# Side-chain replacements in a minibinder against a gammaproteobacterial acetyltransferase

The target was an acetyltransferase from Gammaproteobacteria.

Target sequence: MIIDESAGEVVIGANTRICHGAVIQGPVVIGANCLIGNYAFIRPGTIISNGVKIGFATEIKNAVIEAEATIGPQCFIADSVVANQAYLGAQVRTSNHRLDEQPVSVRTPEGIIATGCDKLGCYIGKRSRLGVQVIILPGRIISPNTQLGPRVIVERNLPSGTYSLRQELIRTGD

Starting binder sequence: FKFERVRENLSFEERVEVEIVLLDVLKETGLKFDRKLLKEKMEPFKDIYDRFIESIDKDEDAKEFVELLGISQN

Backbone model:
């Protein structure tokens, strides 16, 4: 493992295991009883609360990962909040930058928060479960207790519920 | 965050609002829990800020977490 404190301190709680090949660049805070998977890349501005599991080769940047969340392998979680006990499958990707270069806005019941930030990912509600290769567009909110099937692209805030894509396999050969 | 009193005093939507702003504060300050900056950024939502701070001050797990983030809040 490599711990780089040149830009800020790295704090690691008790009984946390950091696997081979992981790189942690401070400022970073990691709680107790976490598992940081092989070749994970934990970048500045990241807070990982107690009991969190981070999968193989997952990259996390400027994000808050709340207690007992599980993030699968090969994810990209940036400028985001992952709430308590959320489960993210393999290759879940947050998009933190608008292609039109405009600042990211967040729609809430109280109104639209004009963040002034050119990079902001998402908020993933507690106990939500995201299937493999889910993509979340900038500034989106996924409500608690929500299940997303594989490859769902989150293009709007999602109320609590279960969402999946319809797929039809057509056999065209032997 | 696994804070029992924050969950009791704020709705899901209210927590999202404060946590998004807190994420921005932590980014600007290098993971420092700067109450003054958070209050300034939450001016349109002052009631939510006040209830969040009150809940943090009464929750022992939350106090420990704030201390881990920075010594200026000690």
């Amino acid at each position: 493992m490599i711990i780089d404190e040149s830009a800020g301190e790295v704090v690691i709680g008790a009984n946390t295991r950091i696997c081979h090949g992981a790189v942690i660049q401070g400022p970073v805070v990691i709680g107790a009883n976490c598992l940081i998977g092989n070749y994970a890349f934990i970048r500045p501005g990241t807070i990982i609360s107690n009991g969190v599991k981070i999968g193989f080769a997952t990259e996390i940047k400027n994000a808050v990962i709340e207690a007992e969340a599980t993030i699968g392998p090969q994810c990209f979680i940036a400028d985001s909040v992952v709430a308590n006990q959320a489960y993210l499958g393999a290759q879940v990707r947050t998009s933190n930058h608008r292609l039109d270069e405009q600042p990211v806005s967040v729609r809430t019941p109280e109104g639209i928060i004009a963040t002034g930030c050119d990079k902001l990912g998402c908020y993933i509600g507690k106990r939500s479960r995201l299937g493999v290769q889910v993509i979340i567009l900038p500034g989106r909110i996924i409500s608690p207790n929500t299940q997303l099937g594989p490859r769902v692209i989150v293009e709007r805030n999602l109320p609590s519920g279960t969402y999946s894509l319809r797929q039809e396999l057509i056999r065209t050969g032997d | 965050f696994k804070f029992e009193r924050v969950r009791e005093n704020l709705s899901f939507e209210e927590r999202v609002e404060v946590e998004i702003v807190l994420l921005d504060v932590l980014k600007e300050t290098g993971l420092k829990f700067d109450r003054k900056l958070l209050k300034e950024k939450m001016e349109p939502f002052k009631d939510i800020y006040d209830r969040f701070i009150e809940s943090i001050d009464k929750d022992e797990d939350a106090k420990e977490f704030v201390e881990l983030l920075g010594i200026s809040q000690n």

All structures and binding changes described here were predicted by a computational model, and none was observed experimentally.

## Helix 2 and the binder's loops

Round 1 introduced Glu19Ala + Leu38Phe, in helices 2 and 3 of the starting design, whose contacts were unknown because it could not be placed reliably on the target. The variant ranked lower and was dropped. Its placement was also uncertain, leaving no structural explanation.

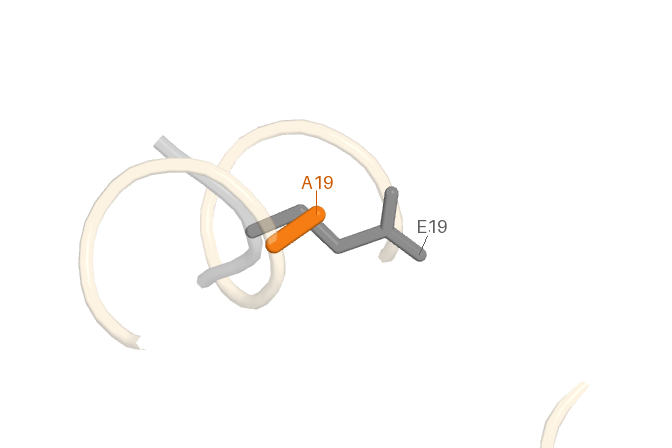
Glu19Ala, with the old binder laid onto the new pose, the old side chain gray and the new one orange; target residues, otherwise blue, are too distant to be drawn. Dashes in these pictures mark polar contacts in a single prediction; the text counts only contacts that most of the models share.

Round 2 made Lys2Ile in the N-terminal loop of the starting design, again without known contacts. Predicted binding was weaker. No dependable pose emerged to show why, and the starting design remained the current lead.

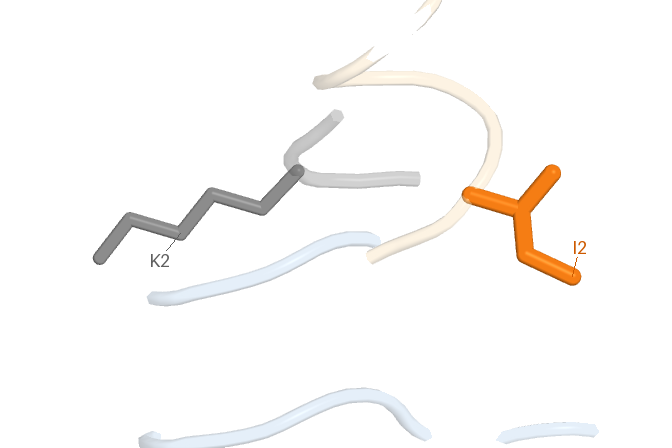
Lys2Ile, with the old binder laid onto the new pose and no target residue near enough to draw.

Round 3 combined Asp24Ile + Leu31Gly, in helix 2 and the following loop, where neither original residue had assignable partners. The calculation favored the pair, and it became the current lead. The binder now adopted a defined pose, with Ile24 against target Thr115 and Cys117 and Gly31 grazing target Pro27 and Gly45. An aliphatic side chain probably suited the threonine and cysteine better than a carboxylate, which is costly to desolvate, although neither replacement was tested alone.

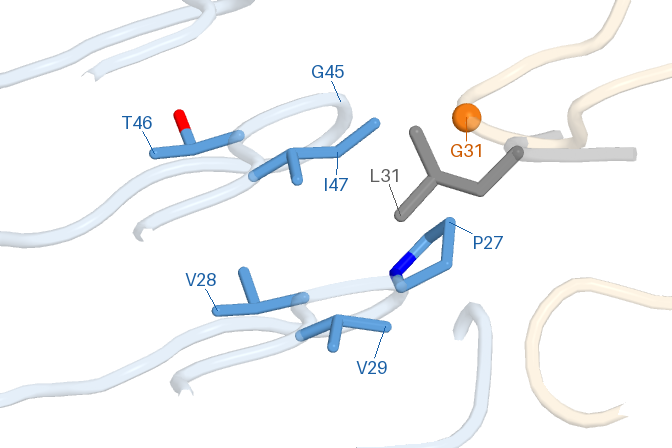
Leu31Gly beside target Pro27, Val28, Val29, Gly45, Thr46 and Ile47.

## The helix 2 face and the chain ends

Round 4 tested Lys2Leu + Leu23Tyr. Binder Lys2 had no persistent partner, whereas Leu23 sat among target Ala63, Ser80, Val81 and Leu120. The variant was a far poorer predicted binder. Its position on the target became uncertain, possibly because a phenol ring was too large for the site that held leucine.

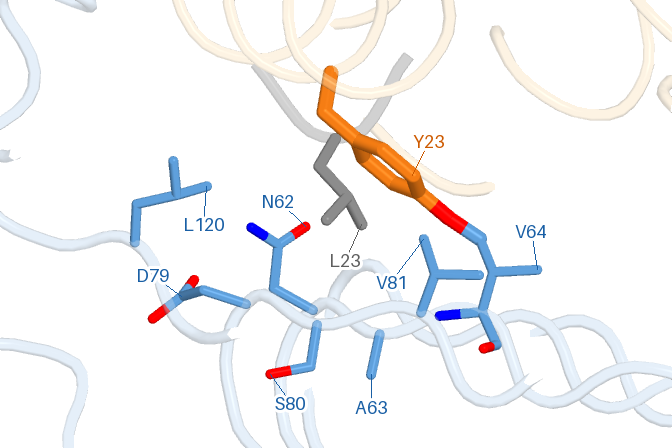
Leu23Tyr among target Asn62, Ala63, Val64, Asp79, Ser80, Val81 and Leu120.

In round 5, Val16Arg + Ile20Tyr altered successive turns of helix 2. Val16 had rested on target Tyr123 and Ile141, and Ile20 on target Ile113 and Leu120. The pair ranked below the current lead. No reliable contacts could be assigned, but a charge and a bulky ring may have fitted these largely hydrophobic surfaces poorly.

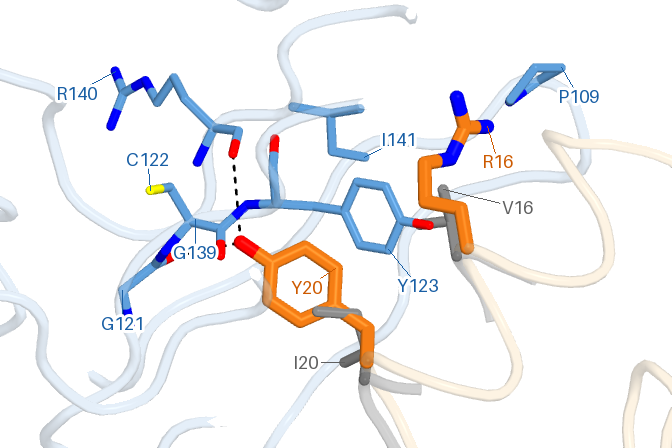
Val16Arg + Ile20Tyr with target residues including Pro109, Tyr123, Arg140 and Ile141.

Round 6 introduced Lys2Ile + Phe65Met. Binder Lys2 lacked a steady contact, and Phe65, in helix 5, only brushed target Ile47. Predicted binding was stronger, and both replacements were kept. Met65 lay against target Val29, while Ile2 lightly touched target Ile47. Along helix 2, Glu17 moved from target Ile113 to Thr108, Ile20 reached target Tyr123, Leu23 gained a backbone hydrogen bond to target Asn62, and Leu26 left target Ile47. Flexible methionine may have let the binder settle better. However, Lys2Ile had been tested alone only in a different background, so the credit could not be divided.

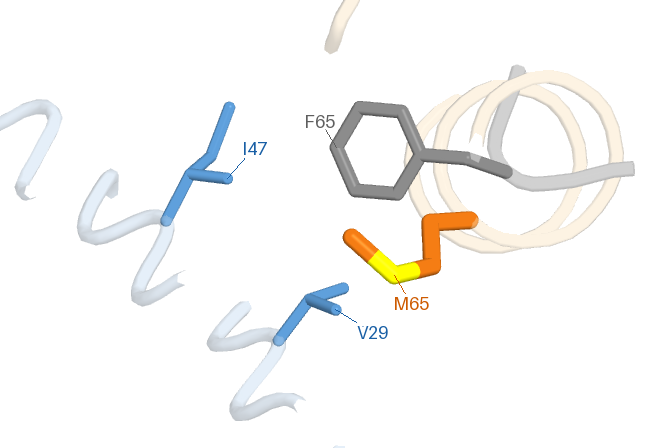
Phe65Met near target Val29 and Ile47.

Round 7 made Phe12Met + Ile20Arg. Binder Phe12 had covered target Tyr123, Ser143 and Pro144, and Ile20 now spanned target Ile113 and Tyr123. The calculation strongly disfavored the variant, and no trustworthy pose remained. Loss of aromatic packing, a charge on a nonpolar patch, or both could have been responsible.

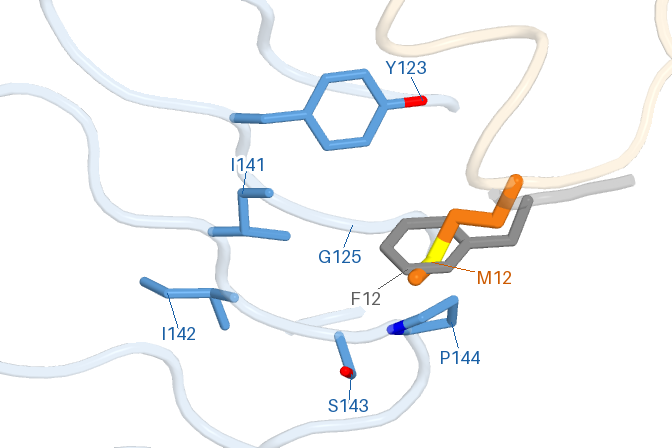
Phe12Met with target Tyr123, Gly125, Ile141, Ile142, Ser143 and Pro144.

Round 8 tested Phe12Leu + Glu19Ile. Binder Phe12 had the same partners, while Glu19 lay on target Val81 and Tyr123, close to the like charge of target Glu66. This design ranked far lower and could not be placed with confidence. Any relief of repulsion was apparently outweighed, perhaps by removal of the ring or by a poor fit of the β-branched isoleucine.

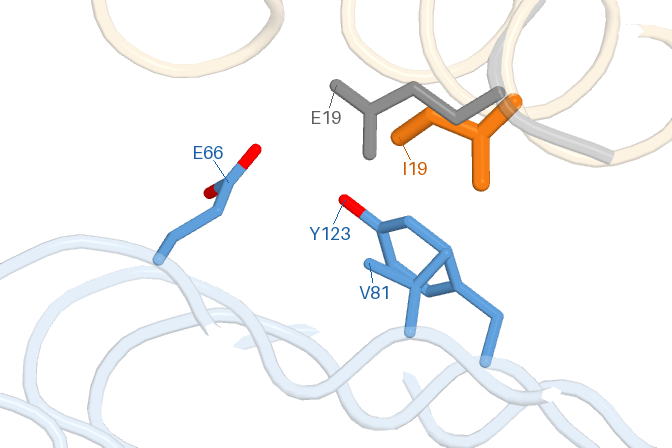
Glu19Ile beside target Glu66, Val81 and Tyr123.

Round 9 made the single replacement Phe1Met, at a binder residue that had skimmed target Ser49. The result was a better predicted binder and became the current lead. Met1 made only glancing contact with target Asn50, and binder Glu17 returned its packing from target Thr108 to Ile113. These small differences did not explain the gain.

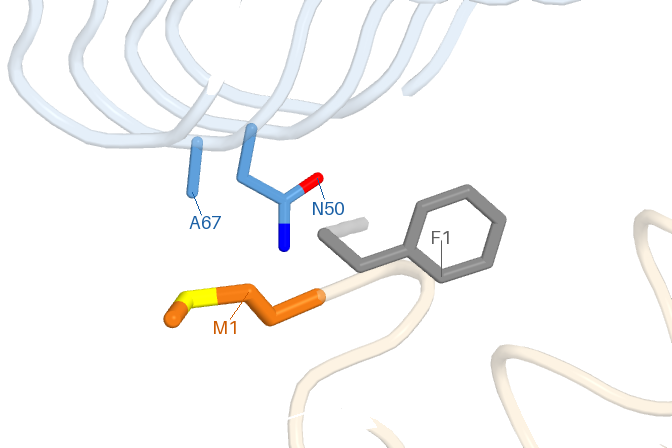
Phe1Met near target Asn50 and Ala67, with the old binder laid onto the new pose.

## The middle of helix 2 and the following loop

Round 10 combined Glu17Ile + Gly31Leu, the latter restoring the starting residue. Binder Glu17 had hydrogen-bonded to target Thr108 and leaned on Glu110 and Ile113, while Gly31 scarcely reached target Pro27 and Gly45. The pair was predicted to stabilize the complex and was carried forward. In a shifted pose, Ile17 contacted target Thr108, Glu110 and Ile113, and Leu31 covered target Pro27, Val28, Gly45 and Ile47. Backbone hydrogen bonds formed from binder Met1 to target Glu66 and Asn84, and from binder Ile2 to Glu66. Binder Phe3 left target Val64, and Leu23 lost its contacts with target Asn62 and Leu120. Filling a hydrophobic patch and removing an acid beside Glu110 were both plausible contributions.

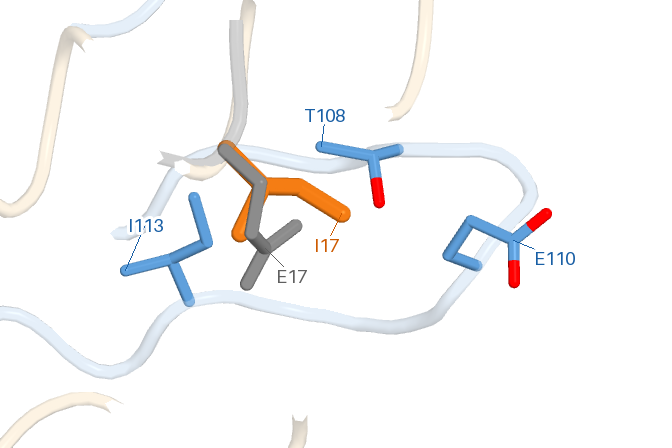
Glu17Ile with target Thr108, Glu110 and Ile113.

Round 11 introduced Leu31His + Phe45Val. Binder Leu31 had occupied the patch around target Pro27 and Ile47, and Phe45, in another loop, had rested on target Ile113. Predicted binding was much weaker. His31 hydrogen-bonded to target Asn62 but gave up Val28 and Ile47, and Val45 made no lasting contact. The pose moved and, despite some new packing elsewhere, lost the N-terminal backbone hydrogen bonds. The new polar contact probably could not repay the lost hydrophobic burial.

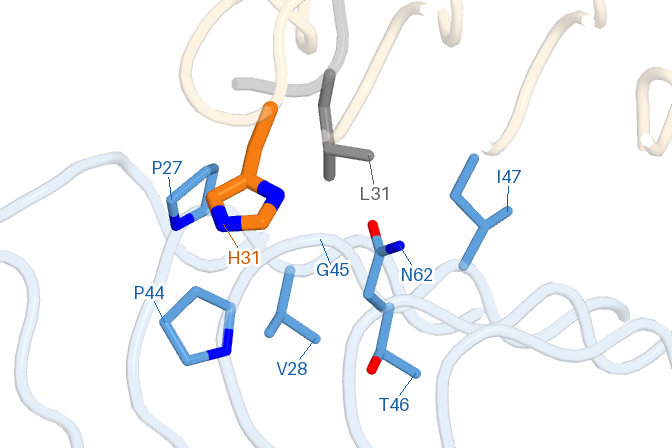
Leu31His with target residues including Pro27, Val28, Pro44, Ile47 and Asn62.

Round 12 tested Glu19Tyr + Leu68Arg. Binder Glu19, still near target Glu66, had packed against target Val81 and Tyr123 and hydrogen-bonded to the latter; Leu68, in helix 5, had contacted target Val11. The pair was predicted to destabilize the complex greatly. Tyr19 kept the packing but bonded to Glu66 instead of Tyr123, Arg68 hardly reached Val11, and the N-terminal backbone bonds disappeared. Tyrosine may have competed with the binder's N terminus for Glu66, and arginine was probably a poor partner for valine.

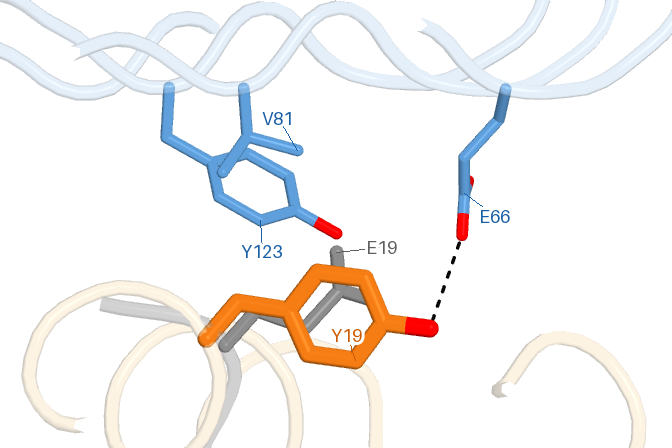
Glu19Tyr beside target Glu66, Val81 and Tyr123.

In round 13, Ile17Leu + Leu31Glu changed the residues facing the target's Thr108 and Pro27 patches, respectively. The variant ranked far below the current lead, with no dependable pose. A carboxylate facing target Val28 and Ile47 seemed the likelier cause, although the altered branching at position 17 could not be excluded.

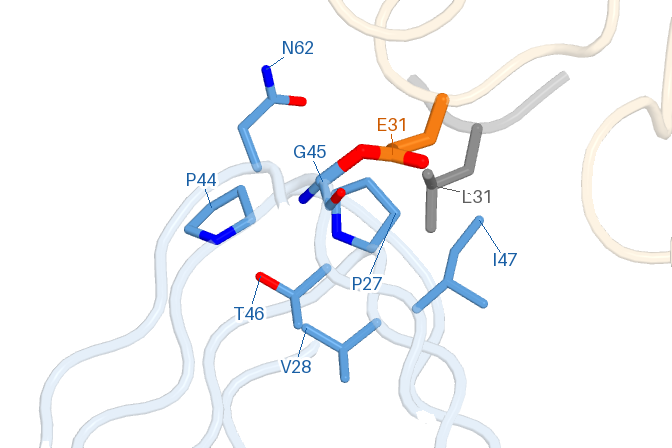
Leu31Glu with target residues including Pro27, Val28, Gly45, Ile47 and Asn62.

## Helices 1 and 2

Round 14 made Arg7Val + Leu23His. Binder Arg7 had hydrogen-bonded to target Asn84 near the like-charged Lys126, and Leu23 had fitted against target Ala63, Asp79 and Ser80. The pair was heavily disfavored by the calculation. Val7 had no steady partner, while His23 bonded to the backbone of target Asn62 and Asp79 and touched Val81, leaving Ala63 and Ser80. Binder Glu19 lost target Val81, and Ile2 lost its backbone bond. As with tyrosine, a polar ring at position 23 may have matched the site less well than leucine.

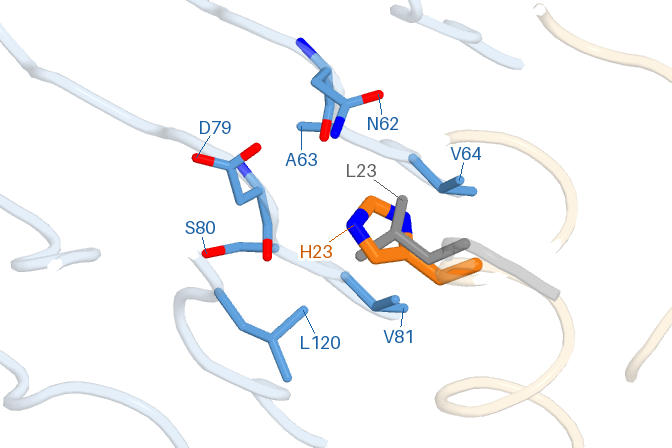
Leu23His among target Asn62, Ala63, Val64, Asp79, Ser80, Val81 and Leu120.

Round 15 tested Arg7Tyr + Glu13Ser. Binder Arg7 had the same surroundings, and Glu13 had lain on target Pro109. The variant ranked higher and became the current lead. Ser13 retained Pro109 and hydrogen-bonded to target Glu110, while Tyr7 only grazed target Glu66. Binder Arg15 formed a salt bridge with Glu66, and Met1 settled on target Gly31 and Ser49. The N-terminal backbone bonds were lost, so they were evidently dispensable here. Removing like charges near target Lys126 and Glu110 may have helped alongside the new polar contacts.

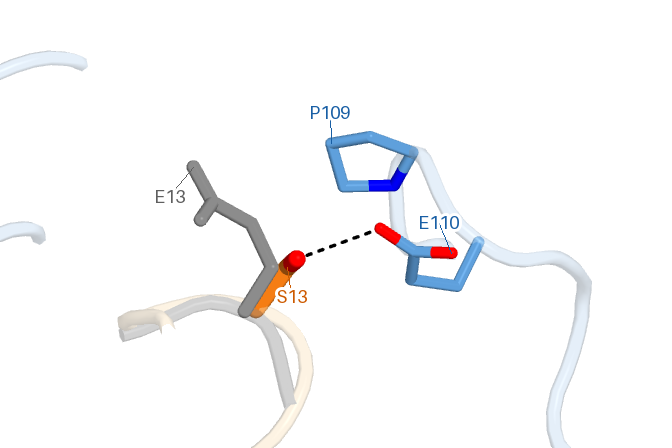
Glu13Ser beside target Pro109 and Glu110.

## The complete interface

The round 15 design was the best overall, ranking far above the start with a confidently predicted interface. It carried Phe1Met + Lys2Ile + Arg7Tyr + Glu13Ser + Glu17Ile + Asp24Ile + Phe65Met.

Final binder sequence: MIFERVYENLSFSERVIVEIVLLIVLKETGLKFDRKLLKEKMEPFKDIYDRFIESIDKDEDAKEMVELLGISQN

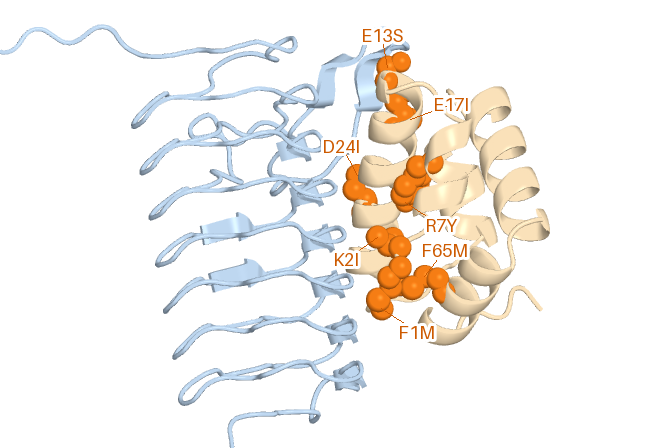
The final complex, with the target pale blue, the binder pale orange and side chains that differ from the start as orange spheres.

The predictions favored an interface carried by a hydrophobic face of helix 2, although most evidence came from paired replacements. That face had aromatic Phe12 and aliphatic Val16 on target Tyr123 and Ile141, Ile17 and Ile20 around target Ile113, Leu23 on target Ala63 and Ser80, and Ile24 on target Thr115 and Cys117. Binder Leu31 and Met65 extended the nonpolar cover to target Ile47, and Phe45 added to it at target Ile113. The favored polar residues had specific target partners: Ser13 with Glu110, Arg15 with Glu66, Glu19 with Tyr123 and Lys27 with Asp79.

The calculation disfavored variants that put charges or polar rings at binder positions 16, 20, 23 or 31, removed the rings at 12 or 45, or replaced Glu19. New hydrogen bonds did not rescue designs that gave up established nonpolar packing at positions 23 or 31.